Interviewer: The target is ribose 5-phosphate isomerase B from Phycisphaerae: MRIAVACDHRGYEAKRRLLPVLKSAGHQVEDLGCDSTSAVDYPDFAAPVARAVARGDADVGILMDGSGIGMSVVANKIHGVRAALVHDHVTSRRAREHNHCNVLCLGTDLLGEDQIRQIVDIFLSTGFTDGRHVRRLEKVTQVEMEECRRAADPK

The starting binder is: SKKELMKAAEKGMKAAKDAMDENAKLDEEEEGDDSEEAKKRKKARIKRASELMKLYDRNAYALKQLILA

Predicted structure:
């Protein structure tokens, strides 16, 4: 897979440990920062990853900050992104199976290294399996489409 | 033209959605079949569903860009 990855300063150590795992698994990884534990603003890192996924330049995005919440907020503002704030193996599987999420958001203050590896492995290896969710995903897309039309015609 | 491109993107979204619905119908028809042949077909349907959703999303993205242009 082509994977775009970013973090803020709180996620830096977790990202640093994750990158070789992804590369050794045969994925093409683009690291979009940040590059240290020095404080940064998470939107500067979330938006480039989300845009890469939305354009089709990456298949999946992975975003890491303290809680994962800020990353998920920013990523979901980018059209074409379905970002999941994931807490465990169950939510990782459901994000793929039911919601076909394309961006994974992780709270690295809340998750150990082994949990992050398990979550990421499941997210990358789980397919969209329940056709009953097609109609619901179409409705999610139509909400986003309507917001695009409202923005193009603000009256 | 922009109008023709928007119509093509909408048609691509519908085609992908219809194919996903047919794929889901096949999955439902095989529910409860635990044979090795059925497991192999289910794995192929999962892969196909993922590819079809990706195609749907790319057409939806194109349509959104045209709306905002």
């Amino acid at each position: 897979m082509r994977i775009a990855v970013a973090c803020d300063h709180r996620g830096y150590e977790a990202k640093r440990r994750l990158l070789p795992v992804l590369k050794s698994a045969g994925h093409q990884v683009e690291d979009l920062g940040c590059d240290s534990t020095s404080a940064v603003d998470y939107p500067d890192f979330a938006a480039p990853v989300a845009r890469a996924v939305a354009r089709g330049d990456a298949d999946v995005g992975i975003l890491m900050d303290g809680s994962g919440i800020g990353m998920s907020v920013v990523a979901n503002k980018i059209h074409g992104v379905r970002a999941a704030l994931v807490h465990d193996h169950v939510t990782s599987r459901r994000a793929r199976e039911h919601n076909h999420c394309n961006v994974l958001c992780l709270g690295t203050d809340l998750l150990g290294e082994d949990q992050i590896r398990q979550i990421v492995d499941i997210f990358l290896s789980t397919g969209f399996t329940d056709g009953r969710h097609v109609r619901r995903l179409e409705k999610v897309t139509q909400v986003e489409m309507e917001e695009c039309r409202r923005a193009a015609d603000p009256k | 033209s922009k109008k023709e491109l928007m119509k093509a993107a909408e048609k691509g979204m519908k085609a992908a959605k219809d194919a996903m619905d047919e794929n889901a119908k096949l999955d439902e028809e095989e529910e409860g079949d635990d044979s090795e042949e059925a497991k192999k077909r289910k794995k192929a349907r999962i892969k196909r569903a993922s590819e079809l959703m990706k195609l749907y999303d790319r057409n939806a993205y194109a349509l959104k860009q045209l709306i905002l242009a």

Designer: Every structure and every effect on binding discussed here is a computed prediction, not a measurement.

Interviewer: What happens when the binder takes p.Asp57Asn, p.Ile67Met and p.Leu68Phe together?

Designer: Predicted affinity falls, so the starting design remains the parent. On the binder's second helix, Asp57 forms a salt bridge with target Arg82, Ile67 rests against target Met145, Cys148 and Arg149, and Leu68 also meets Cys148. The variant cannot be placed reliably, so either lost charge or altered packing could be responsible.

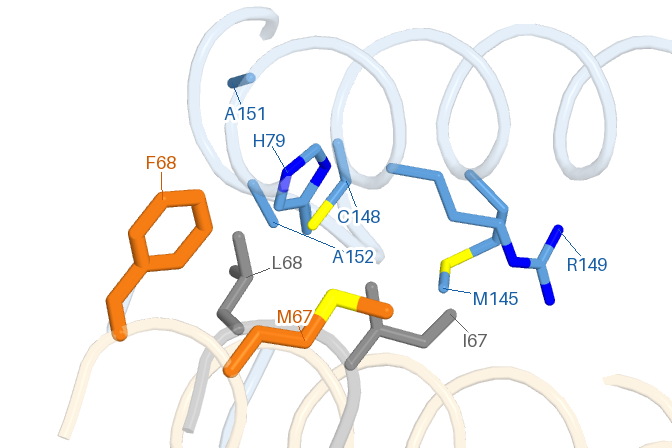
Replacements p.Ile67Met and p.Leu68Phe near target Met145, Cys148 and Arg149, with old side chains gray, new ones orange and target residues blue. Only one of the repeated predictions is pictured each time, with dashes for its possible hydrogen bonds; the text counts only contacts that most of the models share.

Interviewer: What about p.Asp21Phe, p.Ser50Glu and p.Lys54Arg?

Designer: Predicted affinity rises, and this variant becomes the parent. On the first helix, Asp21 only grazes target Val134, whereas the phenylalanine ring covers Gly131, Val134 and Arg135. On the second, position 50 trades a hydrogen bond to the target's Phe128 backbone for a salt bridge with Arg96 and a hydrogen bond to His100. Arg54 pairs with target Asp59, where the lysine had no lasting contact. Binder Asp27 also gains a hydrogen bond to target Thr129. No single replacement can claim the credit.

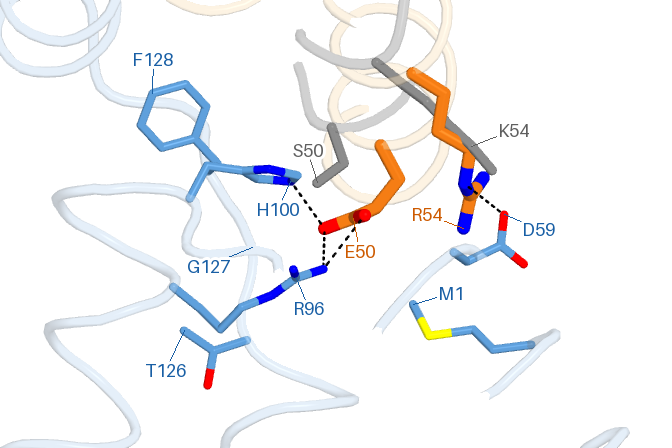
Replacements p.Ser50Glu and p.Lys54Arg with target Asp59, Arg96, His100 and Phe128.

Interviewer: And p.Glu10Tyr, p.Lys42Tyr and p.Leu63Ile?

Designer: They bring a predicted loss and are dropped. Tyr10 gains packing on target Met145 and a hydrogen bond to Arg149, Ile63 keeps the leucine's Met145 contact, and Tyr42 gives up a faint touch on Thr129. Elsewhere, binder Glu50 loses target His100 and binder Phe21 loses target Arg135, which may offset the new contacts.

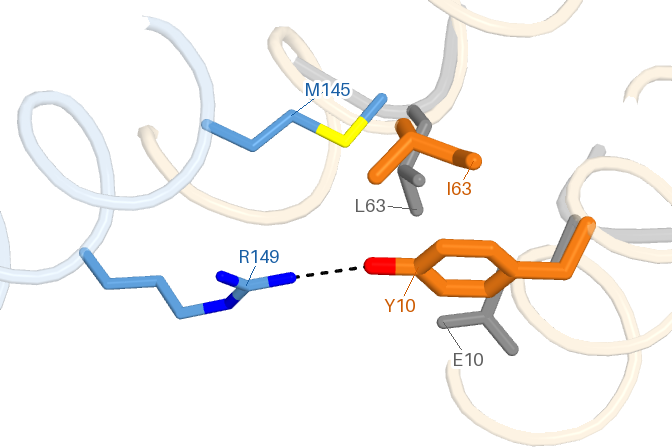
Replacements p.Glu10Tyr and p.Leu63Ile beside target Met145 and Arg149.

Interviewer: How does a variant with p.Phe21Asp, p.Gly32Asp and p.Ile67Leu fare?

Designer: The modelled interface deteriorates sharply, so the parent stays. The variant removes the ring at 21, changes a loop glycine with no stable target contact, and reshapes the side chain lying on target Cys148 and Arg149. No dependable bound arrangement emerges to tell these effects apart.

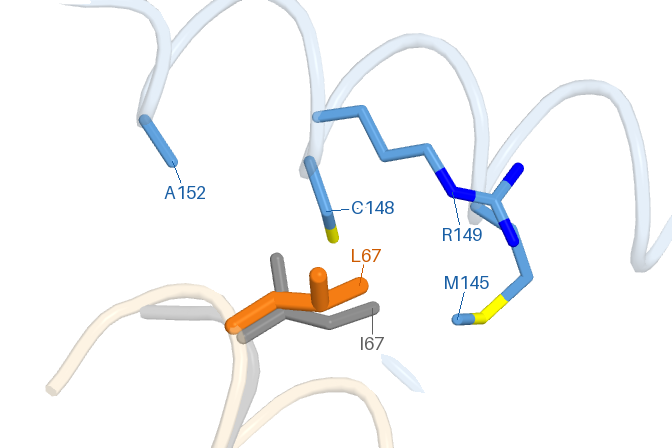
Replacement p.Ile67Leu near target Met145, Cys148 and Arg149.

Interviewer: What does p.Leu68Glu do alone?

Designer: Predicted affinity decreases, and the leucine stays. Near the binder's C-terminus, packing against target Cys148 gives way to a hydrogen bond with His79. That bond apparently does not repay the lost hydrophobic contact.

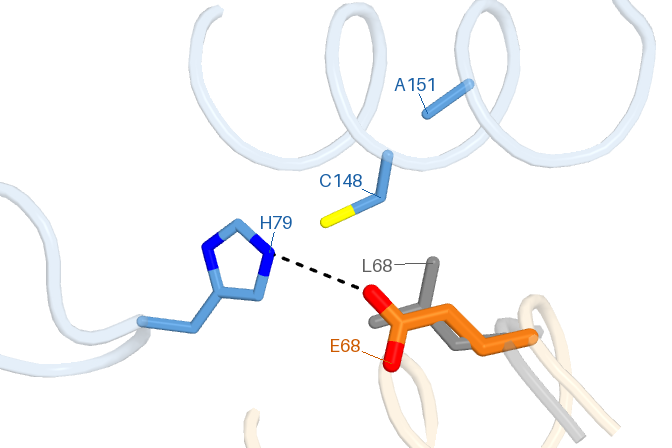
Replacement p.Leu68Glu with target His79 and Cys148.

Interviewer: And p.Glu10Asp with p.Tyr56Leu?

Designer: The predicted loss is large, and neither is kept. In the parent, Glu10 merely brushes target Arg149, while Tyr56, midway along the second helix, lies against target Thr141. Losing the ring is a plausible cause, but the variant's placement is too uncertain to show it.

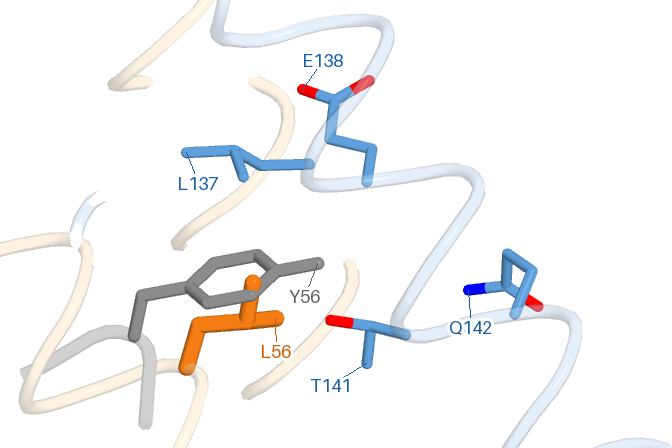
Replacement p.Tyr56Leu near target Leu137, Glu138 and Thr141.

Interviewer: What comes of p.Ala24Leu and p.Glu50Lys?

Designer: Predicted affinity falls steeply, leaving the parent in place. Leu24 extends the alanine's contact with target Asp130 to Gly131, but binder Phe21 loses Gly131 and Arg135. Lys50 abandons target Arg96 and His100 and only skims residues 124 to 127. Reversing a charge beside an arginine is a likely culprit, though the leucine may contribute.

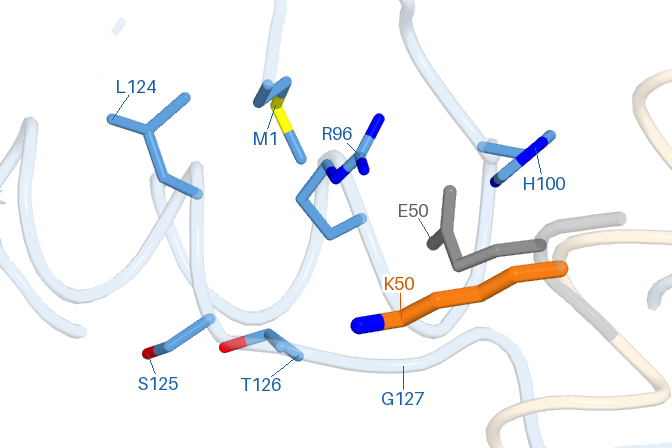
Replacement p.Glu50Lys with target Arg96, His100 and Leu124 through Gly127.

Interviewer: How about p.Tyr56Arg?

Designer: The modelled interface deteriorates, so Tyr56 is retained. The arginine still packs against target Thr141 and adds a hydrogen bond to it, but it brings positive charge close to target Arg82. Repulsion, loss of the aromatic ring, or both probably outweigh the new bond.

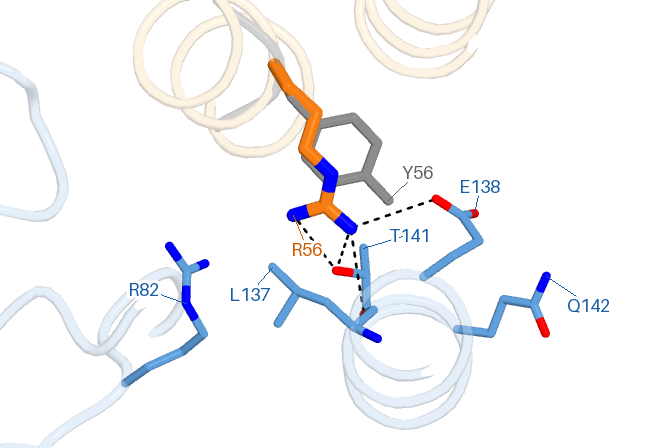
Replacement p.Tyr56Arg with target Arg82 and Thr141.

Interviewer: What is the effect of p.Lys64Met?

Designer: Predicted affinity increases, making this the new parent. Late in the second helix, methionine packs against the same target residues as lysine: His79, Glu144, Met145 and Cys148. The salt bridge to Glu144 disappears, as do binder Glu50's contacts with target His100. I infer that this patch suits an uncharged chain, which avoids the cost of partly shielding a charge from water.

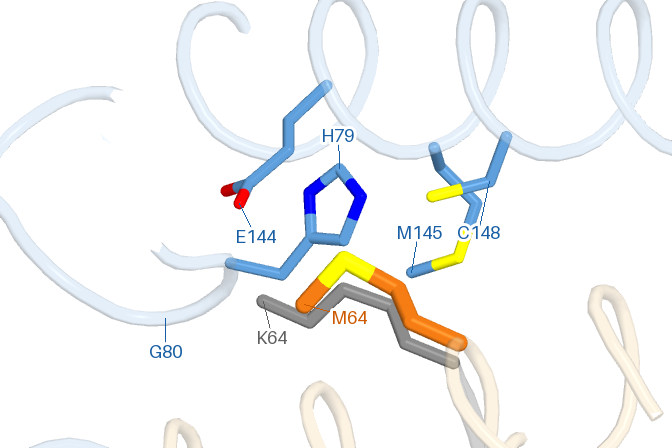
Replacement p.Lys64Met among target His79, Glu144, Met145 and Cys148.

Interviewer: And p.Arg45Lys with p.Ala49Val?

Designer: Predicted affinity falls, and both are discarded. On the second helix, Val49 turns a light touch on target Phe128 into packing, while Lys45 loses the arginine's faint contact with Thr129. Binder Asp27 also loses its hydrogen bond and packing with that threonine, perhaps because the bulkier valine shifts the fit against this target loop.

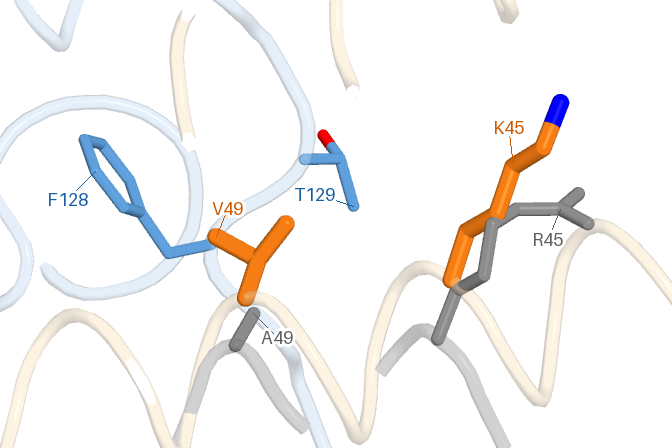
Replacements p.Ala49Val and p.Arg45Lys beside target Phe128 and Thr129.

Interviewer: What about p.Phe21Gln, p.Asp27Asn and p.Tyr56Thr?

Designer: A predicted loss results, so the parent stands. Gln21 keeps only target Val134, Asn27 lacks the aspartate's hydrogen bond to Thr129, and Thr56 no longer reaches Leu137 or Thr141. All three thin the interface, so blame cannot be assigned to one.

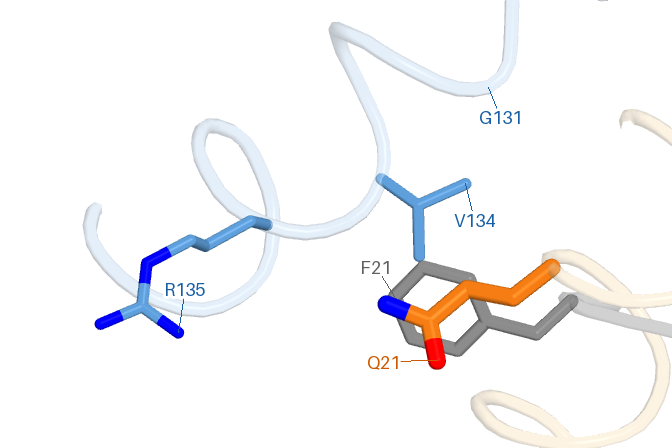
Replacement p.Phe21Gln near target Gly131, Val134 and Arg135.

Interviewer: How do p.Phe21Asp and p.Arg54Lys behave together?

Designer: Predicted affinity is essentially unchanged, and the parent is kept. Lys54 preserves the salt bridge to target Asp59, so either positive residue seems to serve. Asp21 surrenders nearly all the ring's packing, while binder Glu50 regains contact with target His100. Phe21 thus looks dispensable here, and its removal alone is unlikely to explain the earlier steep loss with p.Phe21Asp.

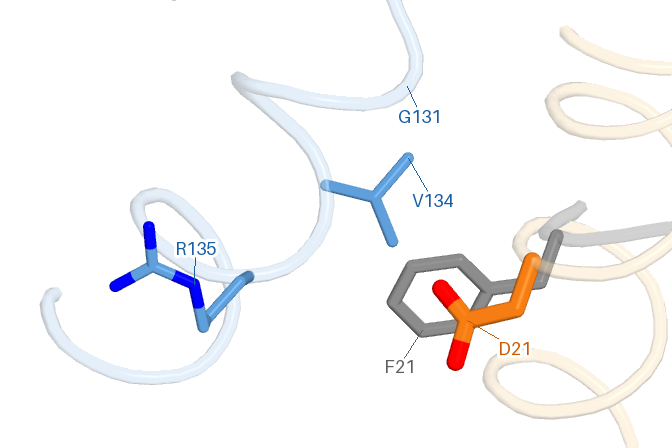
Replacement p.Phe21Asp near target Gly131, Val134 and Arg135.

Interviewer: And p.Ala19Gly with p.Met20Leu?

Designer: The modelled interface improves, and both pass into the parent. On the first helix, position 19 has no persistent target contact either way, and Leu20 sits against target Val134 as the methionine did. Binder Lys42 gains a hydrogen bond to target Thr129. A subtle repositioning is possible, but the contacts at the replaced positions do not explain the gain.

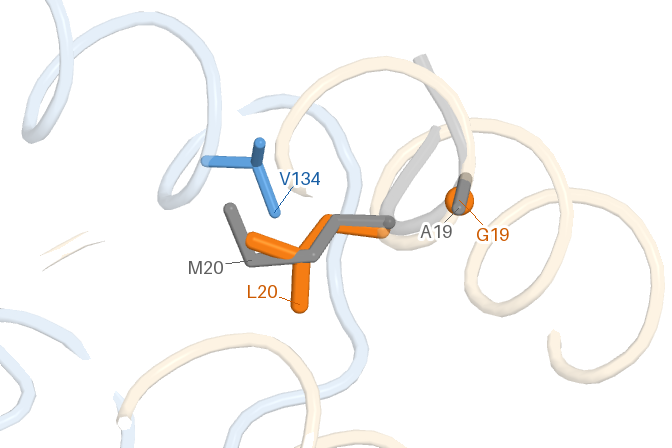
Replacements p.Met20Leu and p.Ala19Gly with target Val134.

Interviewer: What happens with p.Phe21Tyr and p.Glu50Leu?

Designer: Predicted affinity decreases sharply, and the variant is set aside. Tyr21 keeps the ring's packing and adds a hydrogen bond to target Glu138. Leu50 loses the salt bridge with target Arg96 and the packing on Met1, and binder Ile67 slips off target Met145. Both variants that remove Glu50 suffer large predicted losses, suggesting its charge matters, although neither changes it alone.

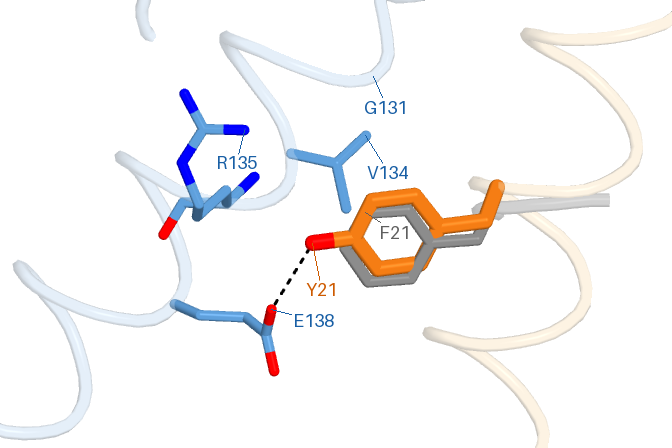
Replacement p.Phe21Tyr with target Gly131, Val134, Arg135 and Glu138.

Interviewer: How about p.Ala9Pro and p.Glu51Arg?

Designer: Predicted affinity holds about level, so the parent remains. Neither position engages the target consistently, before or after, which may explain the tolerance even though proline usually strains a helix. Binder Ile67 loses target Met145 with no evident cost.

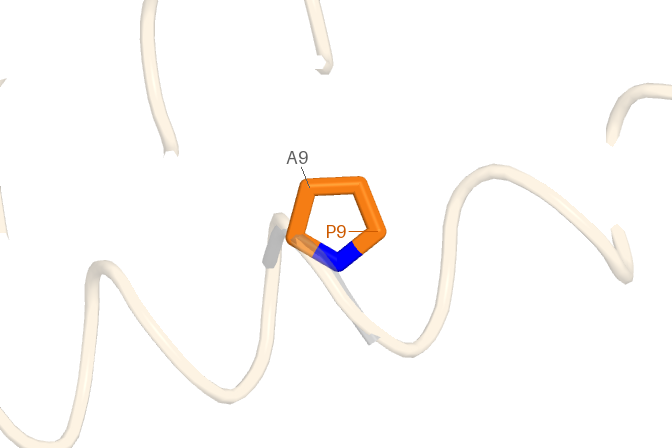
Replacement p.Ala9Pro, with no target residue close enough to draw.

Interviewer: And p.Leu5Ala?

Designer: The modelled interface is much the same, and the replacement is not carried forward. Early in the first helix, neither leucine nor alanine makes lasting contact with the target, so there is little interface to lose.

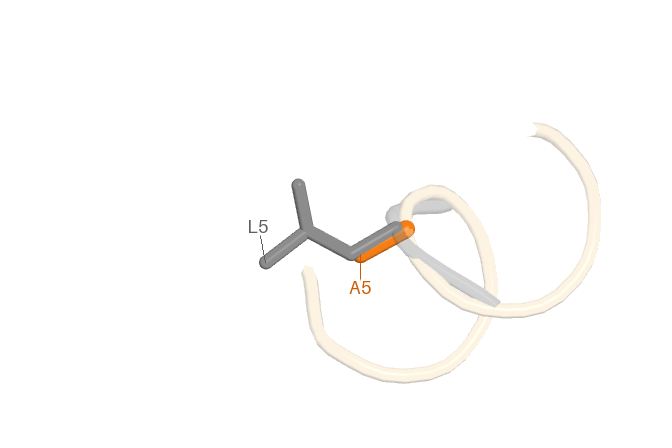
Replacement p.Leu5Ala, with no target residue within drawing range.

Interviewer: Which design is best overall?

Designer: The one carrying p.Ala19Gly, p.Met20Leu, p.Asp21Phe, p.Ser50Glu, p.Lys54Arg and p.Lys64Met. It shows a large predicted gain over the start, with a confidently modelled interface. Its sequence is: SKKELMKAAEKGMKAAKDGLFENAKLDEEEEGDDSEEAKKRKKARIKRAEELMRLYDRNAYALMQLILA

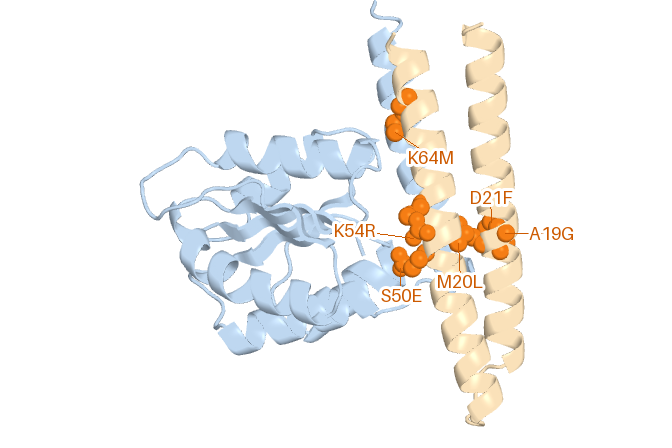
The whole final complex, with the target pale blue, the binder pale orange and side chains that differ from the start as orange spheres.

Interviewer: What does this target want from a binder?

Designer: The predictions favor nonpolar side chains along the target helix that runs through Val134, Thr141, Met145 and Cys148. The binder supplies Met13, Leu20, Tyr56, Leu63, Met64, Ile67 and Leu68. Single replacements support methionine over lysine at 64, leucine over glutamate at 68 and tyrosine over arginine at 56. Phe21 adds packing but appears optional.

They also favor matched charges: binder Glu50 with target Arg96, and arginine or lysine at binder position 54 with target Asp59. Binder Asp57 and Lys17 pair with target Arg82 and Glu138, binder Asp27 and Lys42 hydrogen-bond to target Thr129, and binder Met53 packs against target His100, Phe128 and Leu137, though none is tested alone.

The predictions argue against positive charge at binder positions 50 and 56, near the target's arginines, against removing the acid at 50 or shrinking the side chain at 56, and against trading the hydrophobic contact at 68 for a hydrogen bond.